# A nanobody against a polymerase beta nucleotidyltransferase domain protein

The target is the polymerase beta nucleotidyltransferase domain-containing protein from Eubacterium sp. An11.

Target sequence: MIMVIYTRMKKETLQGLNKSCLVSKRHLDAINKCVEIIQCFDLVFEEIILFGSCAKSRSRFGSDIDLMILVNEMPPKKKIFDLKNILCDEIEMKSGIEVDLKVATVTNFNSAKSFFYNVIKKDGIILWKS

Starting nanobody, numbered sequentially along the chain: QVQLVESGGGVVQAGGSLRLSCAASGSTFTITVLAWYRQAPGNVRRLVAAIIADSDIANYEDSVRGRFTISRDNAENTVSLQMNSLKPEDTAIYYCNVKLSAPGYVILLESWGQGTQVTVSS

The predicted pose of the binder on its target:
Amino acid sequence: MIMVIYTRMKKETLQGLNKSCLVSKRHLDAINKCVEIIQCFDLVFEEIILFGSCAKSRSRFGSDIDLMILVNEMPPKKKIFDLKNILCDEIEMKSGIEVDLKVATVTNFNSAKSFFYNVIKKDGIILWKS
Amino acid sequence: QVQLVESGGGVVQAGGSLRLSCAASGSTFTITVLAWYRQAPGNVRRLVAAIIADSDIANYEDSVRGRFTISRDNAENTVSLQMNSLKPEDTAIYYCNVKLSAPGYVILLESWGQGTQVTVSS
Repeated sequence: MIMVIYTRMKKETLQGLNKSCLVSKRHLDAINKCVEIIQCFDLVFEEIILFGSCAKSRSRFGSDIDLMILVNEMPPKKKIFDLKNILCDEIEMKSGIEVDLKVATVTNFNSAKSFFYNVIKKDGIILWKS
Repeated sequence: QVQLVESGGGVVQAGGSLRLSCAASGSTFTITVLAWYRQAPGNVRRLVAAIIADSDIANYEDSVRGRFTISRDNAENTVSLQMNSLKPEDTAIYYCNVKLSAPGYVILLESWGQGTQVTVSS
């Protein structure tokens, strides 16, 4: 008799400044590297926020890493493009985990007009704040 | 807390070279990113170069790319900035910076050095 044992993927705690979530080690390692790359990049920012399924402890093997960077003033589009390319090369191509990066001003994020921003305010995990 | 000790600043003629060093010591926190910033009089402090502590991934401000090289020495817990082909516009106070993590956190806080003056005369 062959028994097929279904085991849940082991989750680890990711601690944010405001709250924590549970993610796989694979996603935790990728999120850590994303934050290191953003901190290494020539960009002035106020916050890095994890959102989406990872932030809600509902990530699966194929889940994206969803990140919001809050700035006081929008950087040139080329800087955002360059940062996305580095994240693609270092995270997506190496780990197979897609990174979805959003950039918003603190003012627009806090204006409370967007359902999308309001979900991030509710569910988001602050990974860095200046 | 992490203690940062900077050295290597000074006065040099345009076209010359300097090497800045920063030794990091003393903390339960893990250093994750090491960087050099600079501040010219009347300006904000700006990134010059940064390197990830456990890899060779580095980034540079456009105006220094190809002239400056950031490096780290794991055995000595140091970060260095080799500055070649120096120009008068490189004149600034240069600050060492580290980003720190604690168990369970990605990045928690940062620490700054006291700054070292670099003056490039033409």

Every structure and binding outcome here is computed, and nothing has been measured.

## Side chains of CDR2 and CDR3

Mutant I52N, assessed against the target, shows a large loss in predicted affinity. In the starting design, Ile52 of CDR2 rests on target Glu36, Ile37 and Cys40. With asparagine the binder cannot be placed reliably, so its new contacts are unknown. A polar amide is probably a poor replacement for a hydrocarbon side chain on this partly nonpolar helix face.

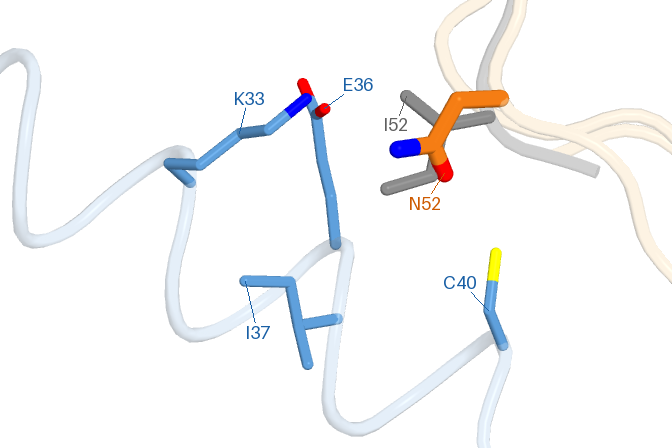
The I52N edit beside target Lys33, Glu36, Ile37 and Cys40, with the old side chain gray, the new one orange and target residues blue. Dashes in these pictures mark polar contacts in a single prediction; the discussion ignores those that don't recur across predictions.

According to the prediction, Y105G makes the binder worse at holding the target. Tyr105 in CDR3 lies against target Gln15, whereas glycine only grazes target Asn32. Binder Gly104 loses its backbone hydrogen bond to Gln15, and binder Ile107 leaves target Gln39 and Trp128, although binder Val106 picks up target Leu127. Glycine may loosen the whole loop, and the starting design remains the running best.

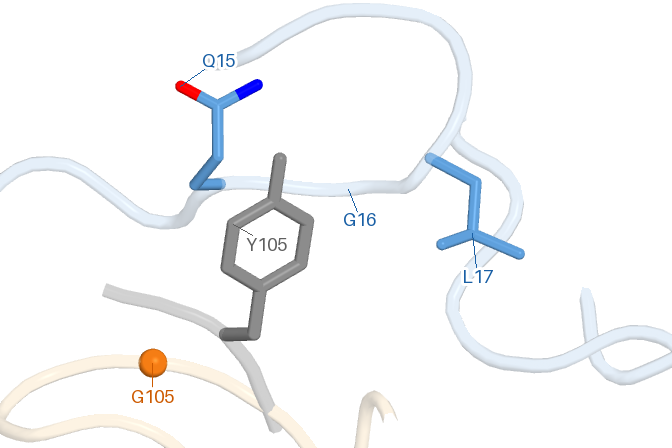
The Y105G edit near target Gln15, Gly16 and Leu17.

Predicted binding after I57Y is about the same. Ile57 in CDR2 contacts target Glu90, and tyrosine keeps that contact while reaching target Cys40 and Ile86. Meanwhile, binder Asn59 loses touch with target Phe41. The ring's wider reach brings no net benefit, so the edit is not kept.

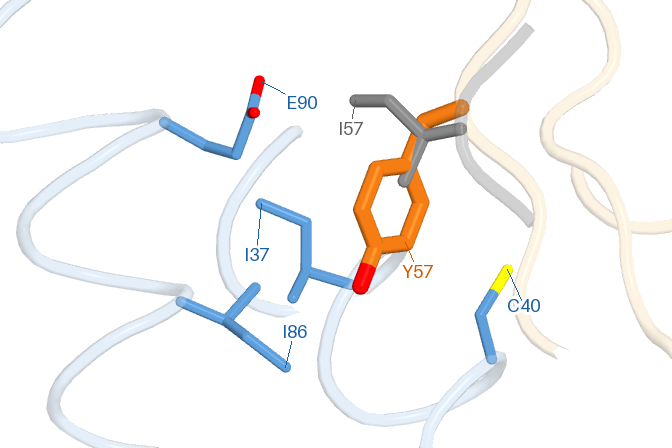
The I57Y edit with target Ile37, Cys40, Ile86 and Glu90.

Mutant V106D shows a steep drop in computed affinity. Val106 in CDR3 sits against target Leu14, Asn32 and Val35, and the aspartate version yields no dependable model of the complex. The likely cost is that of taking a carboxylate out of water and setting it beside leucine and valine, which cannot balance its charge.

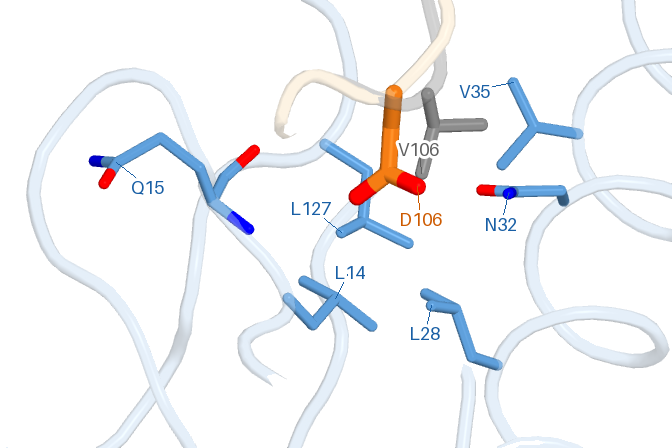
The V106D edit among target Leu14, Gln15, Leu28, Asn32, Val35 and Leu127.

## Along the target's helices

The prediction has N59S making the binder better at holding the target. Asn59 in CDR2 hydrogen-bonds to the backbone of target Cys40 and lies against Cys40 and Phe41. In this mutant's model, serine retains only the packing on Cys40, so the contacts do not explain the gain. A smaller polar side chain may simply fit more easily. The N59S design becomes the running best.

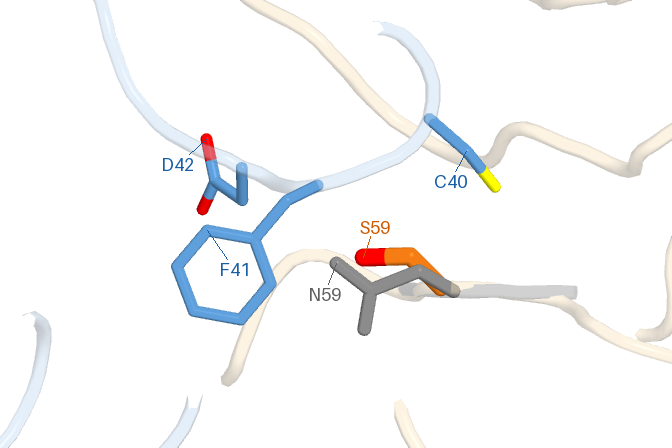
The N59S edit beside target Cys40, Phe41 and Asp42.

Binding after K99H is predicted to be much weaker. Lys99 in CDR3 lies along target Gln39, while histidine leaves the binder's position uncertain. Lysine offers a long, flexible run of methylene groups, and a shorter, rigid ring may be unable to cover the same surface. Lys99 stays.

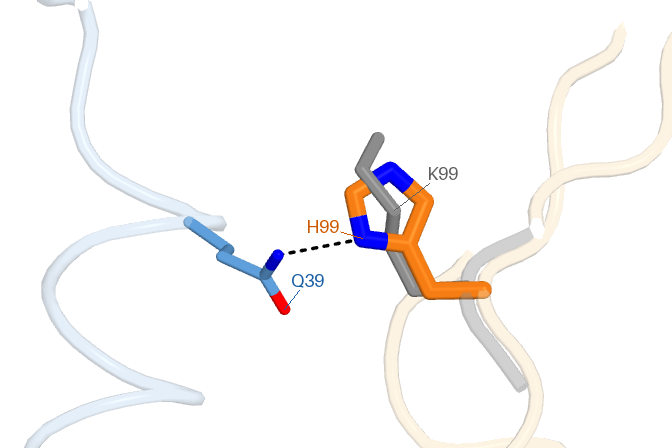
The K99H edit next to target Gln39.

Mutant I107K suffers a large loss in modelled affinity. In the running best, Ile107 of CDR3 nestles against target Val35 and Trp128. Lysine gives up both and meets target Leu17 instead, and binder Asp62 ends up near the like charge of target Asp42. A charged tip probably does not suit the nonpolar surface that isoleucine covers, and the acidic pairing may add repulsion.

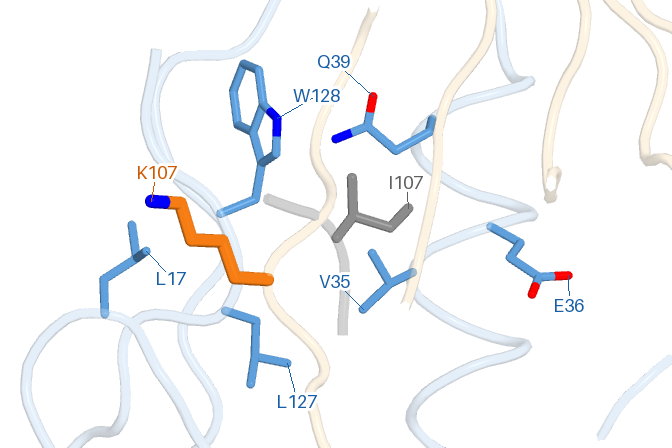
The I107K edit with target Leu17, Val35, Glu36, Gln39, Leu127 and Trp128.

According to the prediction, I57N leaves the binder far worse at holding the target. Ile57 now contacts target Ile37 as well as Glu90, but asparagine merely brushes Glu90. Although an amide could in principle hydrogen-bond to glutamate, the result suggests that nonpolar packing matters more here. The N59S design remains the running best.

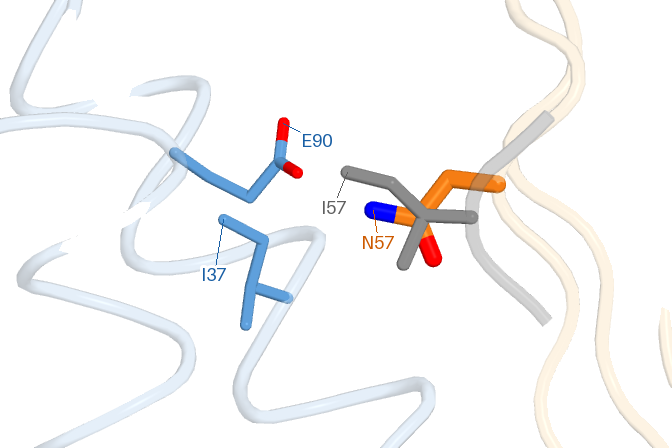
The I57N edit beside target Ile37 and Glu90.

## The Trp128 strand and the Glu90 patch

Predicted binding after L108N is stronger. Leu108 in CDR3 makes only glancing contact with target Leu17. Asparagine settles against target Leu17 and Trp128 and forms a hydrogen bond to the backbone of target Lys129. The amide appears to pay off because it has a specific partner on the target's strand, which leucine's side chain cannot use. The running best now carries N59S and L108N.

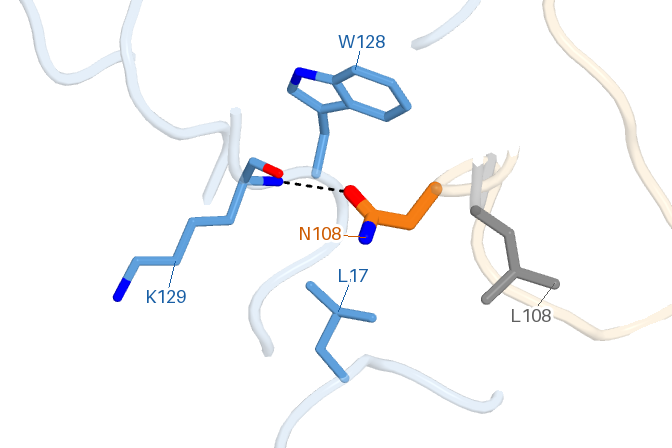
The L108N edit with target Leu17, Trp128 and Lys129.

Mutant K99N shows a sharp fall in predicted affinity. Lys99 rests on both Gln39 and Trp128 of the target, and asparagine hardly reaches either. Binder Glu110 also loses Trp128, while binder Val106 gains target Val35. Together with the histidine result, this points to a need for lysine's length, though both edits also largely remove the positive charge. The edit is discarded.

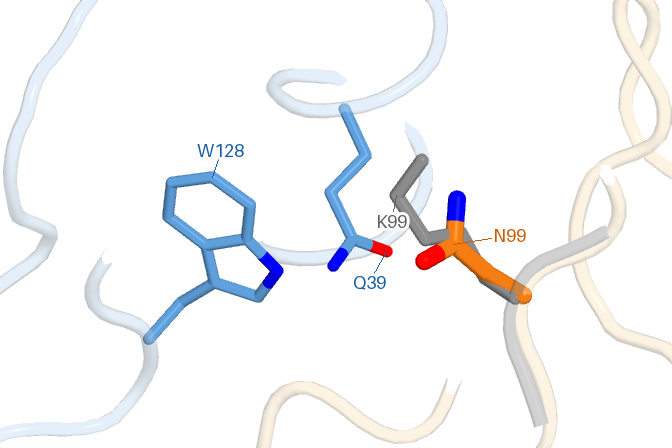
The K99N edit beside target Gln39 and Trp128.

In the current background, the prediction is that I57Y makes the binder worse at holding the target. Tyrosine trades isoleucine's contacts with target Ile37 and Glu90 for target Cys40 and Ile86. The same edit is roughly neutral in the starting design, where the ring also keeps Glu90, so its effect seems to depend on the surrounding residues. Ile57 stays.

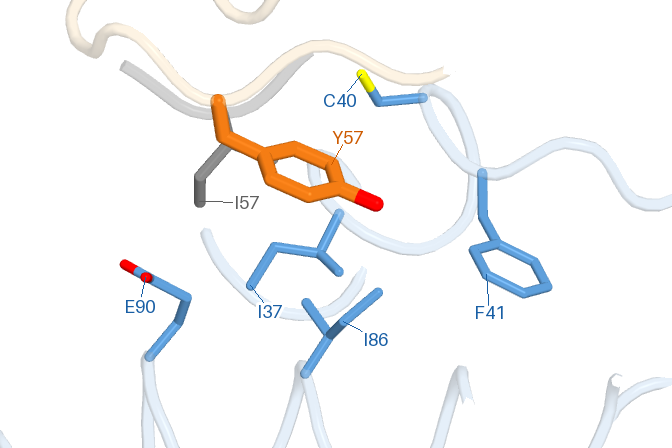
The I57Y edit among target Ile37, Cys40, Phe41, Ile86 and Glu90.

## CDR3 beside target Gln15

Binding after Y105R is expected to be stronger. Arginine lies against target Gln15 just as tyrosine does, and with no new partner the contacts leave the improvement unexplained. Considered alongside the glycine mutant, it suggests that this CDR3 position needs a substantial side chain, which need not be aromatic. Y105R joins N59S and L108N in the running best.

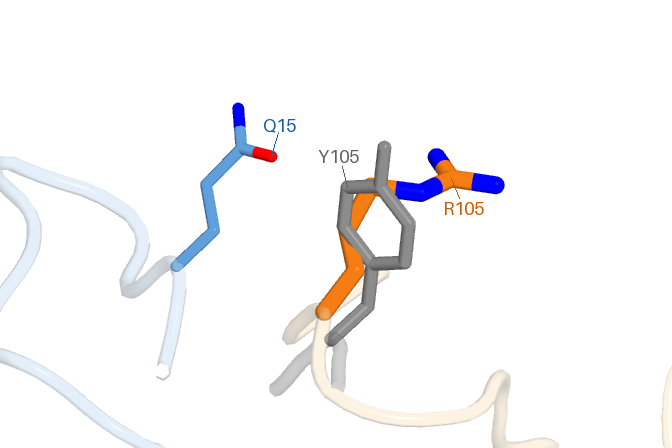
The Y105R edit next to target Gln15.

Mutant G104S shows essentially no change in computed affinity. Gly104 in CDR3 forms a backbone-to-backbone hydrogen bond with target Gln15, and serine preserves it. Because the bond uses main-chain atoms, a small side chain can apparently be added without helping or hurting. The running best keeps glycine.

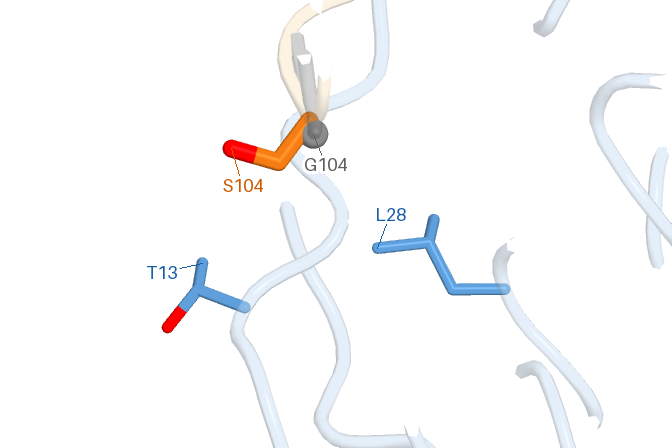
The G104S edit near target Thr13 and Leu28.

## Around target Cys40 and Leu17

According to the prediction, I51L makes the binder much worse at holding the target. Either side chain at this CDR2 position only skims target Cys40, and the changes appear elsewhere. Binder Val33 loses target Gln39, binder Arg105 loses target Gln15, and binder Val106 exchanges target Gly16 for Leu14, while binder Ile107 gains target Glu36. Position 51 typically points into a nanobody's own core, so moving the side-chain branch may shift the binding loops. The edit is dropped.

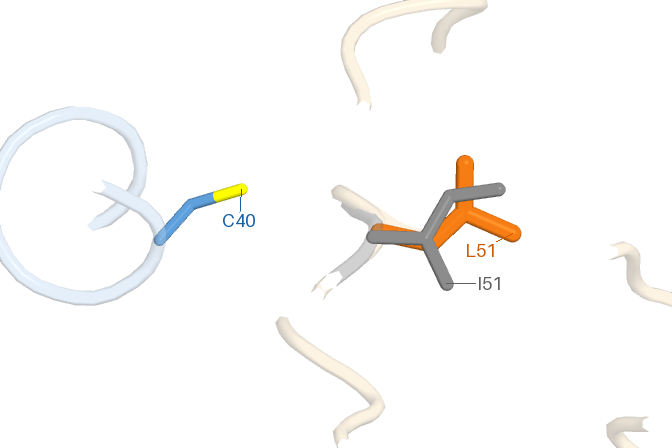
The I51L edit near target Cys40.

Predicted binding after A50F is far weaker. Ala50 in CDR2 sets its methyl group against target Cys40, and the phenylalanine mutant has no trustworthy bound arrangement. There is probably too little room for a ring, which would hold the two surfaces apart however nonpolar it is. Ala50 stays.

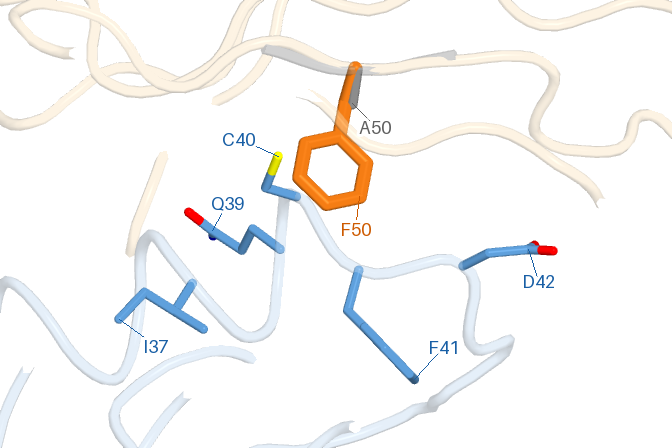
The A50F mutant laid onto the earlier design's pose, with target Ile37, Gln39, Cys40, Phe41 and Asp42.

Mutant V33T shows a large loss in predicted affinity. Val33 in CDR1 contacts target Glu36, Gln39 and Cys40, of which threonine keeps only Cys40. Binder Lys99 also leaves target Trp128, and binder Gly104 and Val106 lose their backbone hydrogen bonds to target Gln15. Threonine is close to valine in shape, so the likely cause is a hydroxyl placed where a methyl group packs. The running best is unchanged.

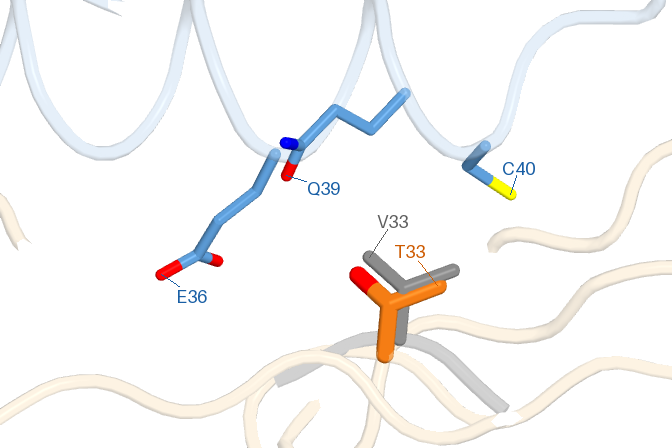
The V33T edit beside target Glu36, Gln39 and Cys40.

The prediction has N108V making the binder far worse at holding the target. Asn108 contacts target Leu17 and Trp128 and hydrogen-bonds to the Lys129 backbone, whereas valine makes no consistent contact. Binder Val106 loses its backbone bond to target Gln15 and its packing on Gly16 and Leu17. It moves onto target Val35, and binder Ile107 gains target Val35 and Glu36. Since leucine also fares worse than asparagine, the amide probably anchors this stretch of CDR3. Asn108 stays.

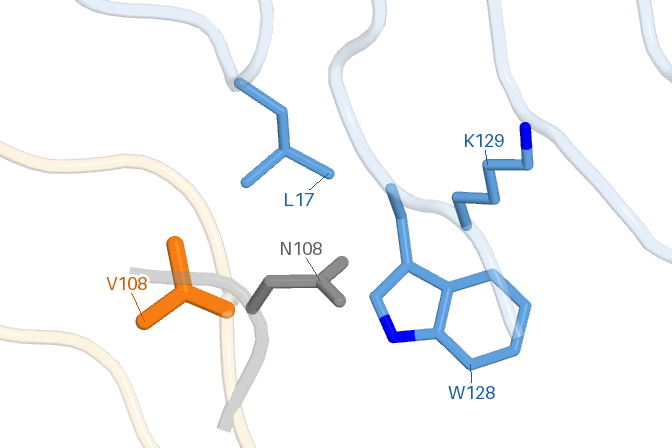
The N108V edit with target Leu17, Trp128 and Lys129.

## The whole interface

The best design overall carries N59S, Y105R and L108N. Its predicted binding is far stronger than that of the starting design, and its interface is modelled with confidence. In this model, binder Ser59 does hydrogen-bond to the backbone of target Cys40 and touch Phe41, so the absence of those contacts in the earlier model should be read cautiously. Binder Ile107 no longer appears among the contacts.

Final sequence: QVQLVESGGGVVQAGGSLRLSCAASGSTFTITVLAWYRQAPGNVRRLVAAIIADSDIASYEDSVRGRFTISRDNAENTVSLQMNSLKPEDTAIYYCNVKLSAPGRVINLESWGQGTQVTVSS

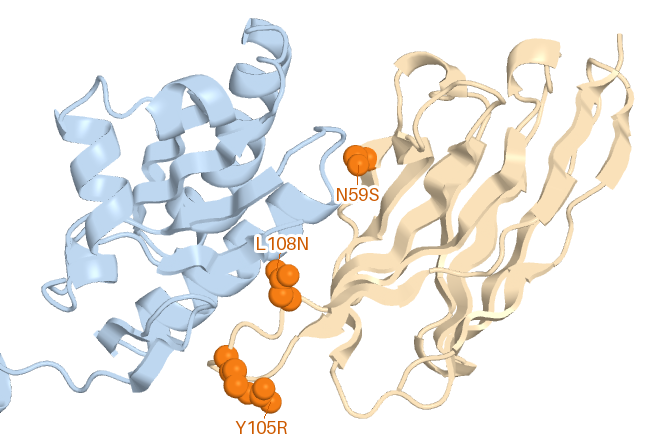
The final complex, with the target pale blue, the binder pale orange and the side chains that differ from the start shown as orange spheres.

## What this target wants from a binder

The predictions favor close, nonpolar packing on the target helix that carries Glu36, Ile37, Gln39 and Cys40. Binder Val33, Ala50 and Ile52 supply it, with Ile57 extending to target Glu90. Isoleucine also suits position 51, probably as structural support, and a small serine is preferred to asparagine at 59. Binder Thr32 on target Glu36, Leu47 on target Asp42 and the salt bridge from Asp54 to target Lys33 persist in the models but are untested.

For CDR3, the predictions favor a long lysine at 99 against target Gln39 and Trp128, nonpolar residues at 106 and 107, and an asparagine at 108 that reaches the target's Lys129 backbone. Binder Gly104 and Val106 pair with the backbone of target Gln15, and serine is tolerated at 104. At 105, arginine does better than tyrosine.

The predictions argue against polar replacements at binder positions 33, 52 and 57, an acid at 106, a lysine at 107 and a bulky ring at 50. They also disfavor shortening Lys99, stripping position 105 to glycine or making 108 aliphatic. Even conservative edits such as I51L and V33T can be costly, apparently because they disturb contacts elsewhere in the interface.